The target is a SnoaL-like domain-containing protein, and the sequence we work with may be just one domain of it.

Target sequence: MTTDSPAQTVQRLFPLLAEGNSAEAAALFADSVSFSIPHPPGIPWVPEVHSAEDMRTFFELLQTHVQAKEFDLRQVIAEGDDVVLIGRMVSQVKKTGRDIDTAFALHATVQDGLITRYHLYEDSYAVAQAYFGD

Our binder is a helical miniprotein of 92 residues.

Starting sequence: SEDDEDISEEIKSILRELLVLAQKLKKIIREKGDKDDEDARELKEKLRRRLKRLLEKSGQNPELQEMIRRMMRILDNNGNLNAVIIYIKFMQ

Computed backbone of the complex, before any changes:
Amino acid sequence: MTTDSPAQTVQRLFPLLAEGNSAEAAALFADSVSFSIPHPPGIPWVPEVHSAEDMRTFFELLQTHVQAKEFDLRQVIAEGDDVVLIGRMVSQVKKTGRDIDTAFALHATVQDGLITRYHLYEDSYAVAQAYFGD
Amino acid sequence: SEDDEDISEEIKSILRELLVLAQKLKKIIREKGDKDDEDARELKEKLRRRLKRLLEKSGQNPELQEMIRRMMRILDNNGNLNAVIIYIKFMQ
């Protein structure tokens, strides 16, 4: 049996999310999770998250409110337990039909084979324009 | 063994073909807006045949087999082709 690296562990997340399999995606997370996504006030898909169960809720809210259109992972940087994934993604806001087109960085930490940190950095102005704009 | 290396190279070749076909299918569906278009159906059939061949070459590797079966289910259910592309890249 091959033991996954932290980078491999985090990368398993993305096809599960693309499938809409929130339960299997959440199973990659530890009981206690450090979560951060800076975002405009009033965005309905960024809840408070402290646990794997809360991660499942977050992934379900994403499915409810946005439709993934593009996902382009450009670089993976790993050192020790930390992984930073850098790329570009496009998501359509279902309420408005407008796209969030943003570069992103995801800082994840993996301990004992489970994700303990999910810190997403993206263009919050793009989010605000897609959700609230005209 | 030498037979194992030949199978590994065949798998790599099939994965490269799958990536091209999946990206082409995604593009056609986006441009035509119809998942049941004749050209899209042809590409789906080509993808399905390659996935079946990849499954036959997977041997006794249950993790690889599961990823291939997930890709086949996504394709059969007109699911998100980004997931198929991500699986292919992950196996490479």
């Amino acid at each position: 049996m091959t033991t996954d690296s932290p980078a491999q562990t985090v990368q398993r997340l993305f096809p599960l999310l693309a499938e809409g399999n929130s339960a299997e995606a959440a199973a990659l997370f530890a009981d206690s999770v450090s979560f951060s996504i800076p975002h405009p006030p009033g965005i309905p898909w960024v809840p408070e998250v402290h646990s794997a169960e809360d991660m499942r809720t977050f992934f379900e809210l994403l499915q409810t409110h946005v439709q993934a259109k593009e996902f382009d992972l450009r670089q993976v940087i790993a050192e020790g337990d930390d992984v930073v994934l850098i790329g570009r993604m496009v998501s359509q806001v279902k309420k408005t039909g407008r796209d969030i087109d943003t570069a992103f960085a995801l800082h994840a930490t993996v301990q004992d084979g489970l994700i303990t940190r999910y810190h997403l950095y993206e263009d919050s102005y793009a989010v605000a324009q897609a959700y609230f704009g005209d | 063994s030498e037979d194992d290396e030949d199978i590994s190279e065949e798998i790599k070749s099939i994965l490269r073909e799958l990536l091209v076909l999946a990206q082409k299918l995604k593009k056609i569906i986006r441009e035509k807006g119809d998942k049941d278009d004749e050209d899209a159906r042809e590409l789906k059939e080509k993808l399905r045949r390659r996935l079946k061949r990849l499954l036959e070459k997977s041997g006794q590797n249950p993790e690889l087999q599961e990823m291939i079966r997930r890709m086949m289910r996504i394709l059969d259910n007109n699911g998100n082709l980004n997931a198929v592309i991500i699986y292919i890249k992950f196996m490479q």

The site we will look at on the target includes a helical stretch from Q8 to E24, strand residues Q67 to L73, and the N-terminal loop. It mixes hydrophobic side chains, such as F14, P15 and L16, with charged ones. Nothing here is measured: all structures and binding effects are computed predictions.

Each candidate is made from the best design so far, the parent sequence, and compared with it. Substitutions are always in the binder. We begin with a design that cannot be placed on the target with confidence.

## Candidate 1

We start with R70→Q in the binder's third helix and Y87→Q in its fourth, neither with known contacts. With these substitutions, the binder likely ranks below the parent sequence. Glutamine removes a charge at one position and an aromatic ring at the other, but without a reliable pose we cannot say which matters.

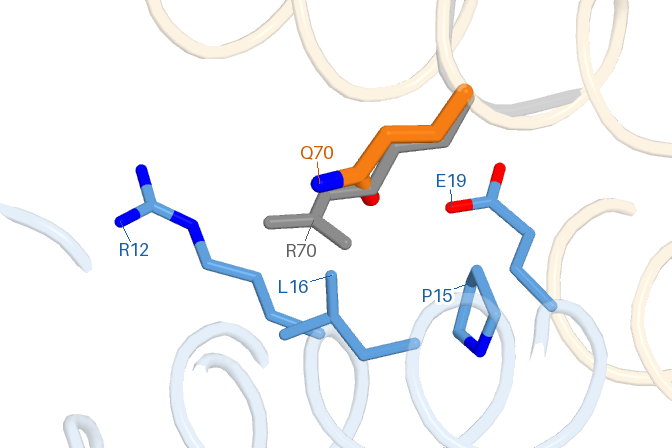
R70→Q near target R12, P15, L16 and E19, with the old binder overlaid on the new pose; old side chains are gray, new ones orange and target residues blue. These views use one predicted model apiece and draw its polar contacts as dashes; the discussion ignores those that don't recur across predictions.

## Candidate 2

Again from the starting design, N82→D and A83→L put an acid and a larger hydrophobic group side by side on helix 4. The affinity prediction reads as a decline from the parent sequence. The placement stays uncertain, so no contact explains it.

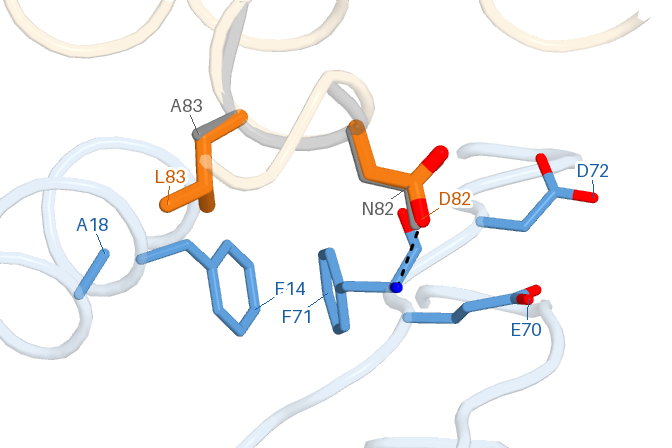
N82→D and A83→L near target F14, A18 and E70, with the old binder overlaid on the new pose.

## Candidate 3

E63→L and R70→F replace charged residues on helix 3, whose partners are unknown. Should the binder carry them, its affinity is expected to fall. Adding hydrophobic surface here does not settle it onto the target.

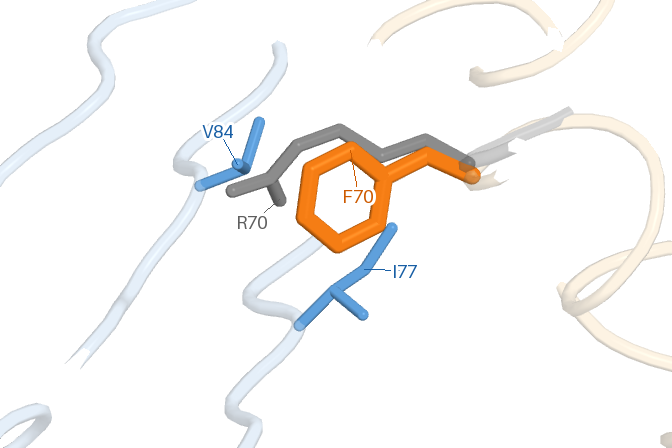
R70→F near target I77 and V84, with the old binder overlaid on the new pose.

## Candidate 4

The binder is changed by K26→H in helix 1 and A83→Y in helix 4, still with no established contacts. What follows for predicted binding is impairment. No dependable pose emerges to tell us why.

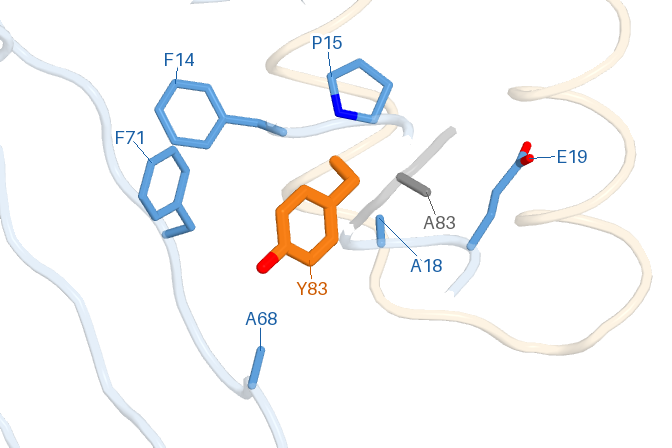
A83→Y with target F14, P15, A18 and E19.

## Candidate 5

N82→I and Y87→Q make one helix 4 position hydrophobic and remove the ring from another, in a parent sequence that remains unplaced. Their status: modelled affinity is diminished. The pose is still unresolved, and we keep the starting design.

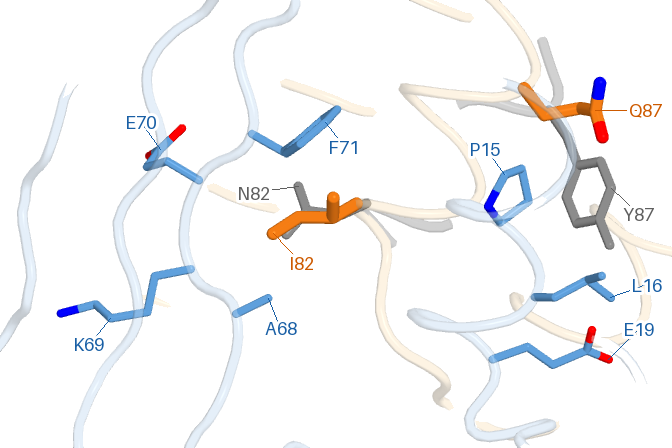
N82→I and Y87→Q with target P15, L16, E19 and A68 to F71.

## Candidate 6

Now take K26→Q and Y87→W, neither old residue having a defined partner. With this pair, the binder likely ranks far above the parent sequence, and we carry both forward.

We now have a pose to read. Binder W87 lies against target P15 and L16 and hydrogen-bonds to E19, while binder Q26 makes no lasting contact. Tryptophan offers a broad hydrophobic face and a ring NH that can donate to a carboxylate, which suits this patch. It is the probable contributor, although the substitutions are not tested separately.

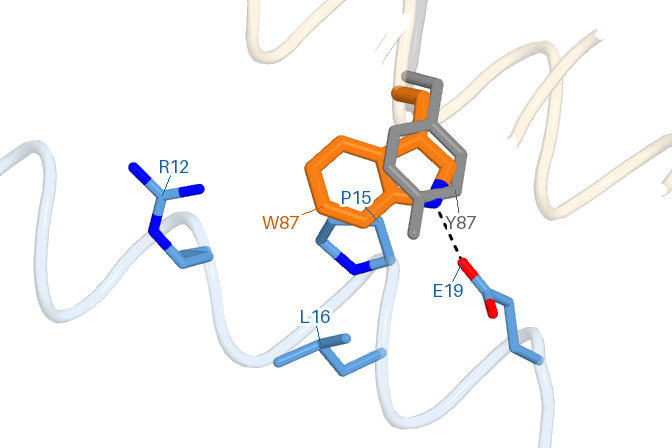
Y87→W with target R12, P15, L16 and E19.

## Candidate 7

Q23→R and K24→A in helix 1, and D36→E in a loop, alter residues that do not engage the target. The prediction shows no real departure from the parent sequence, which we keep. The new side chains also stay clear of the interface, presumably why they matter so little.

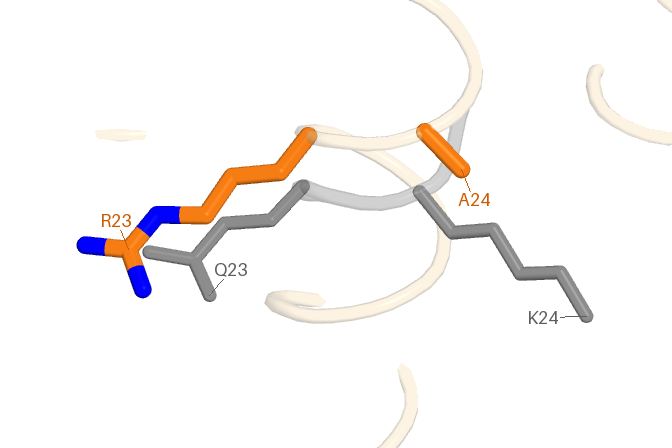
Q23→R and K24→A, with no target residue near enough to draw.

## Candidate 8

Here we have R30→H, M67→R and N80→T. Binder R30 grazes target K69, M67 grazes R12, and the loop residue N80 hydrogen-bonds to the backbone of A18. Should the binder carry all three, its predicted affinity falls sharply.

Binder H30 loses touch, T80 only brushes A18, and R67 brings a positive charge close to target R12. The missing hydrogen bond and the repulsion are both plausible costs.

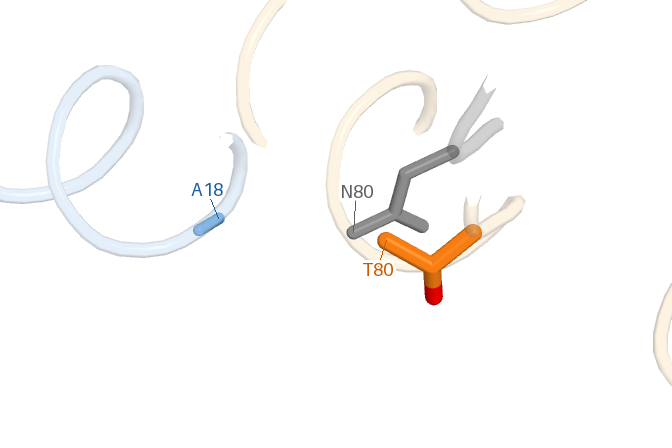
N80→T with target A18.

## Candidate 9

The binder is changed by M67→I, R70→I and A83→M. Its M67 lightly contacts target R12, R70 forms salt bridges with E19 and E24, and A83 nestles against A18 and E19. What follows is a large predicted impairment, with no reliable pose. Isoleucine cannot pair with the acids, and methionine may crowd a space that fits alanine.

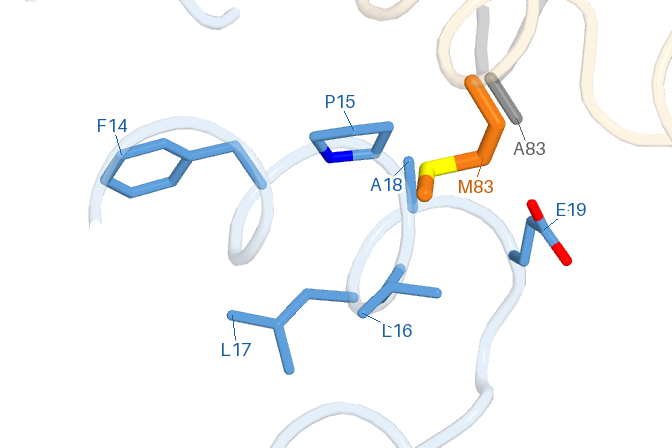
A83→M near target P15, A18 and E19, with the variant overlaid on the earlier pose.

## Candidate 10

Consider E63→R, R70→E and N80→R. Binder E63 sits near the like-charged target D4, R70 pairs with E19 and E24, and N80 bonds to the A18 backbone. Their status: computed affinity is greatly diminished, and the binder can no longer be placed. A glutamate at 70 would face the target's acids, a likely repulsion that may compound the loss of N80.

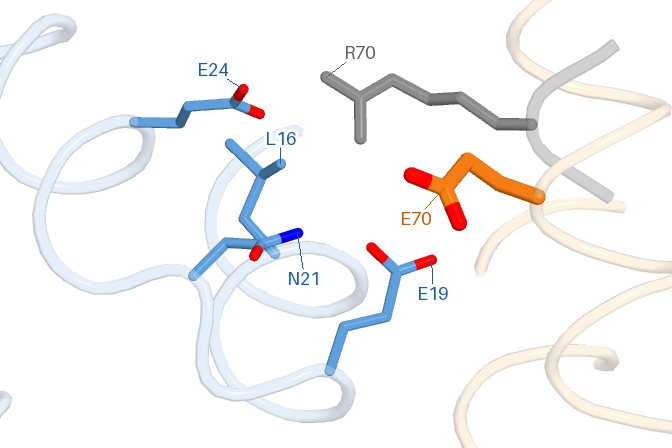
R70→E with target L16, E19, N21 and E24.

## Candidate 11

A83→L, I86→L and F90→I all fall on helix 4. Binder A83 rests on target A18 and E19, I86 on F14 and P15, and F90 on Q8, Q11 and R12. With these substitutions, the binder likely ranks far below the parent sequence, and its pose becomes uncertain. Every replacement is hydrophobic, which suggests that shape matters on this face as well as greasiness.

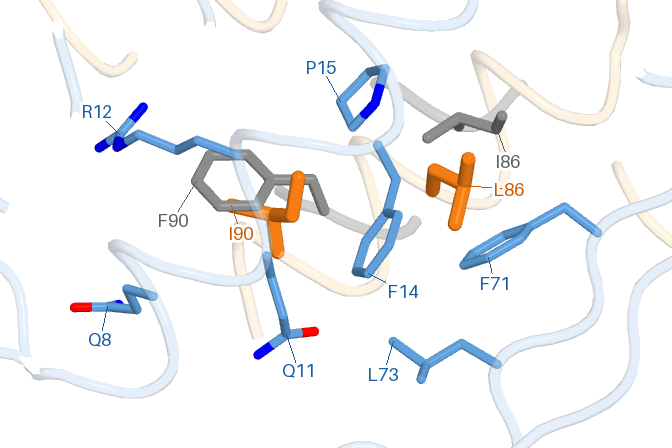
I86→L and F90→I with target Q8, Q11, R12, F14 and P15.

## Candidate 12

I74→T and A83→T change binder residues that both lean on target E19, with A83 also meeting A18. The prediction is a steep decline from the parent sequence, again without a trustworthy pose. Threonine is smaller and more polar than isoleucine, yet bulkier than alanine, so it may disturb the fit around E19 from both sides.

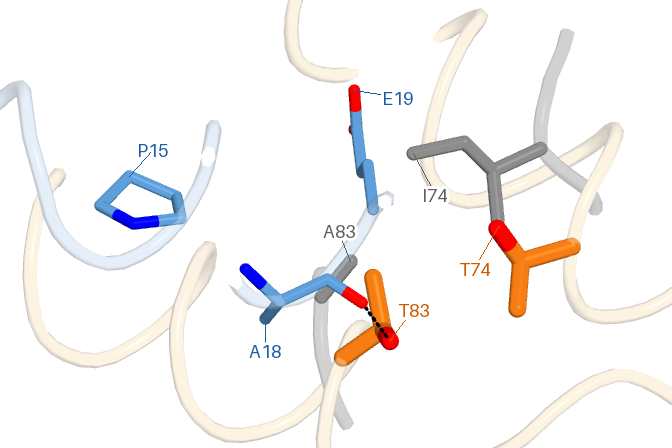
A83→T and I74→T with target P15, A18 and E19.

## Candidate 13

I74→T returns, now with F90→V. Binder I74 covers target E19, and F90 spreads across Q8, Q11 and R12. Should the binder carry this pair, its affinity is expected to drop a long way.

This time we can see what remains: binder T74 only skims E19, and V90 just reaches Q11. The shorter side chains apparently leave too little packing, though we cannot divide the loss between them.

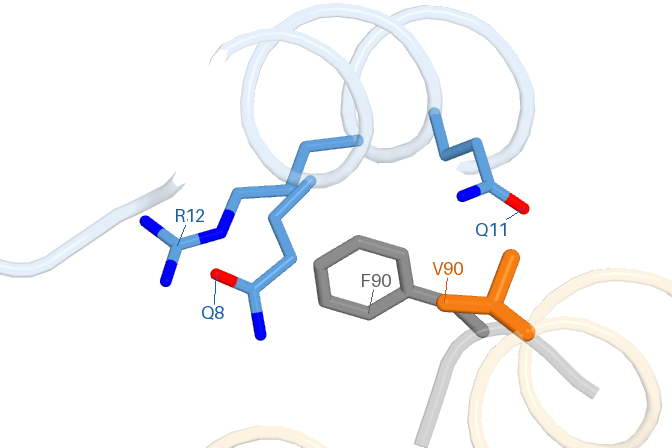
F90→V with target Q8, Q11 and R12.

## Candidate 14

The binder is changed by E63→R, near target D4, and R70→Q, at the salt bridges to E19 and E24. What follows for modelled binding is severe impairment, and the pose dissolves. Arginine at 63 might seem a better neighbor for D4, but any benefit is outweighed. Neutral glutamine cannot keep the salt bridges, the likelier cause, since every candidate lacking R70 has fared worse.

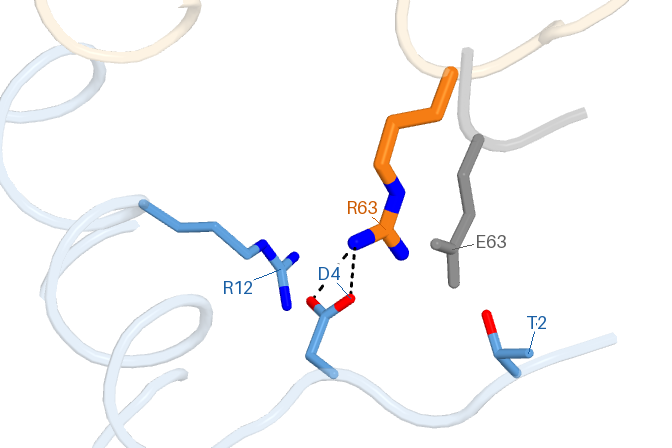
E63→R with target T2, D4 and R12.

## Candidate 15

Back on helix 4, we have N82→L and I86→G. Binder N82 has no stable partner, while I86 sits against target F14 and P15. Their status: predicted affinity is improved, and this becomes the parent sequence.

Binder L82 now packs along the target strand at A68, K69 and E70, while G86 scarcely meets P15. Leucine can cover the nonpolar parts of these residues, and removing bulk at 86 may let the helix settle toward them. Candidate 5 also had a hydrophobic residue at 82, but it lacked both W87 and G86, so it is no clean comparison.

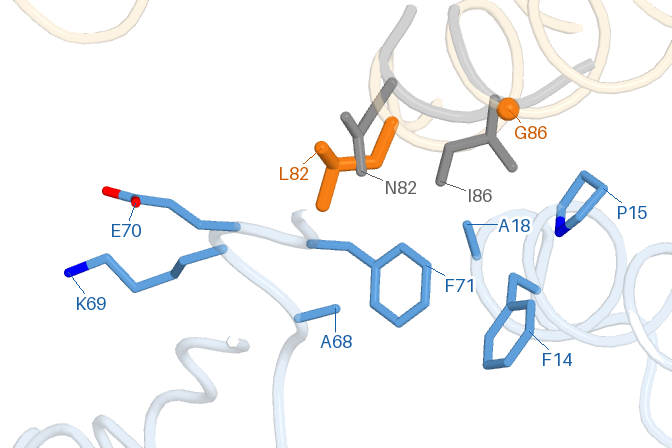
N82→L and I86→G with target F14, P15, A68, K69 and E70.

## Candidate 16

Next come E63→Q and N78→E. In this parent sequence, binder E63 touches target M1 and hydrogen-bonds to its backbone, while N78 is free. With these substitutions, the binder likely ranks alongside the parent sequence, so we do not adopt them.

Neither new residue holds a contact, although binder L82 picks up target F14. The M1 interaction may be worth little, or its loss may be offset.

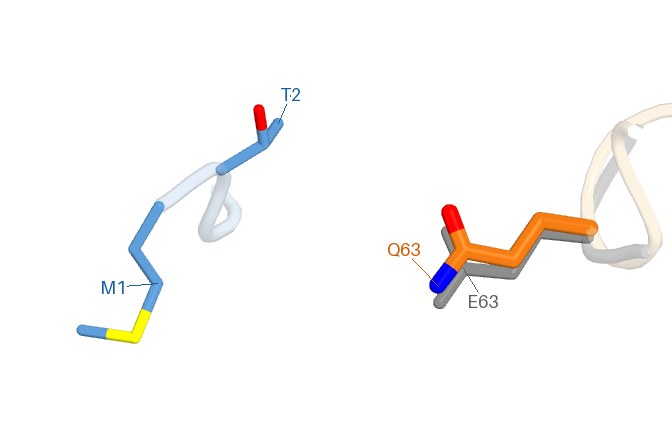
E63→Q with target M1 and T2.

## Candidate 17

Now we combine N61→D, E63→K and M67→V. Binder N61 has no partner, E63 holds target M1, and M67 brushes it. The affinity prediction reads as an improvement over the parent sequence, and all three go forward.

Binder K63 hydrogen-bonds to the backbone of target T2, while D61 and V67 stay out of contact. Elsewhere, binder N80 gains packing on A18, L82 on F14, and W87 on R12. The gain may reflect closer seating overall, and no single substitution can claim it.

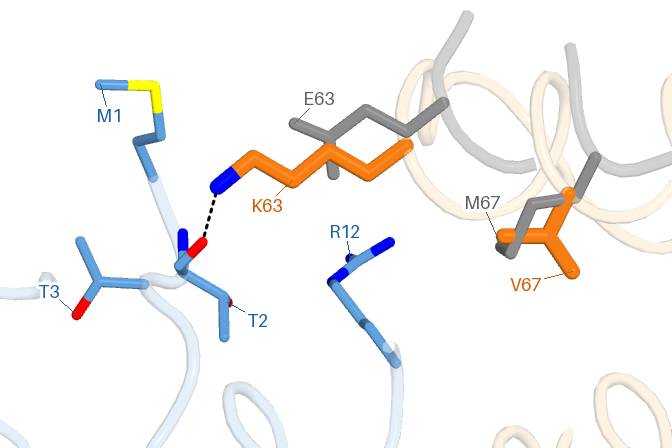
E63→K and M67→V with target M1, T2, T3 and R12.

## Candidate 18

K12→R alters a helix 1 residue with no target contact, and G86→A adds a methyl group where the binder just touches target P15. Should the binder carry both, its affinity is predicted to fall, so the parent sequence stays.

The binder's R12 finds no partner. Its A86 does pack on target P15, but N80 loses its packing on A18, and L82 loses F14. Even a methyl group may prop the helix away, trading one contact for others.

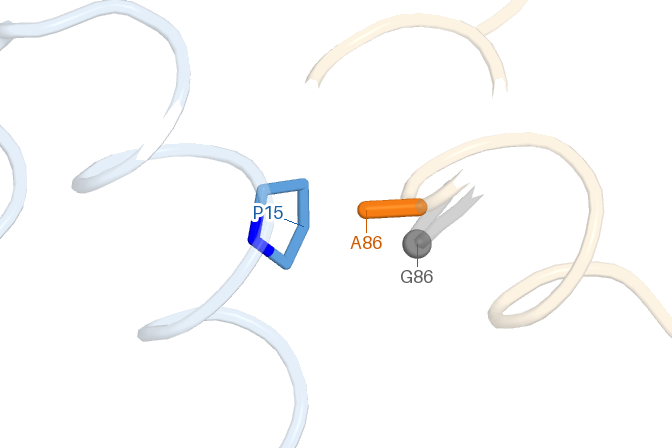
G86→A with target P15.

## Candidate 19

The binder is changed by N80→D and F90→D. Its N80 packs and hydrogen-bonds at target A18, and F90 lies over Q8, Q11 and R12. What follows is a major predicted impairment, with no credible pose left. Aspartate lacks both asparagine's side-chain hydrogen-bond donor and phenylalanine's broad surface, and either loss could be responsible.

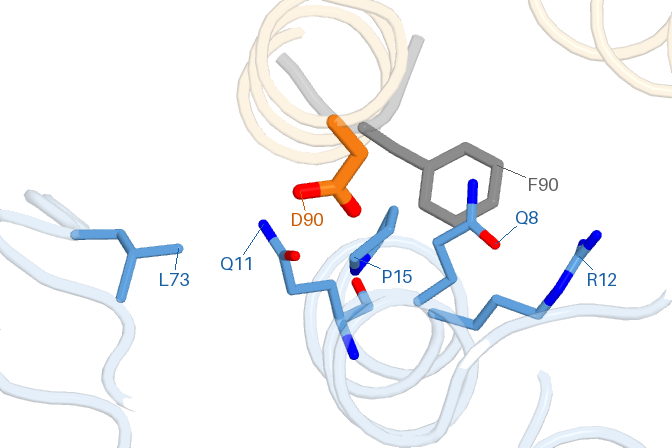
F90→D near target Q8, Q11 and R12, with the variant overlaid on the earlier pose.

## What this target wants

The best design overall is candidate 17, carrying K26→Q, N61→D, E63→K, M67→V, N82→L, I86→G and Y87→W. Its modelled interface is confident, and its predicted binding is far better than at the start.

Final sequence: SEDDEDISEEIKSILRELLVLAQKLQKIIREKGDKDDEDARELKEKLRRRLKRLLEKSGQDPKLQEVIRRMMRILDNNGNLLAVIGWIKFMQ

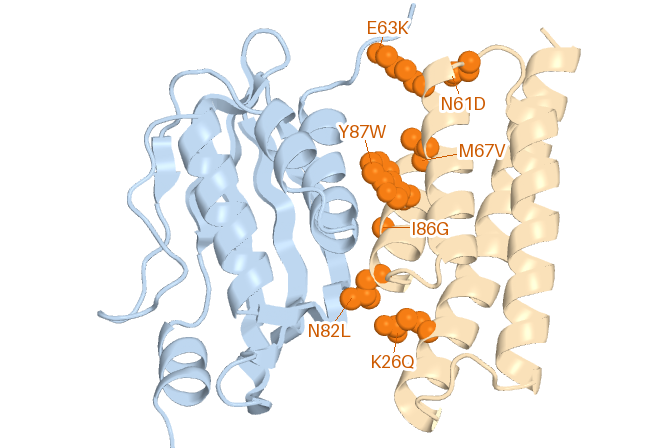
The final complex, with the target pale blue, the binder pale orange, and side chains that differ from the start as orange spheres.

The predictions favor a closely fitted helix 4. That means tryptophan at binder position 87, covering target R12, P15 and L16 and bonding to E19, and phenylalanine at 90 across Q8, Q11 and R12. Leucine at 82 reaches target F14 and the strand from A68 to E70. Between these larger groups, small residues are preferred: alanine at 83 and, alongside L82, glycine at 86.

Around that core, they favor binder R70 paired with target E19 and E24, I74 packed on E19, and N80 bonded to the A18 backbone. At the edges, binder R30 forms a salt bridge with target E70, and K63 reaches the T2 backbone.

Most substitutions come in groups, so these preferences are inferences. Still, the predictions argue against removing or reversing the charge at 70, enlarging 83, shrinking 74 or 90, replacing N80, or placing a positive charge at 67 beside target R12.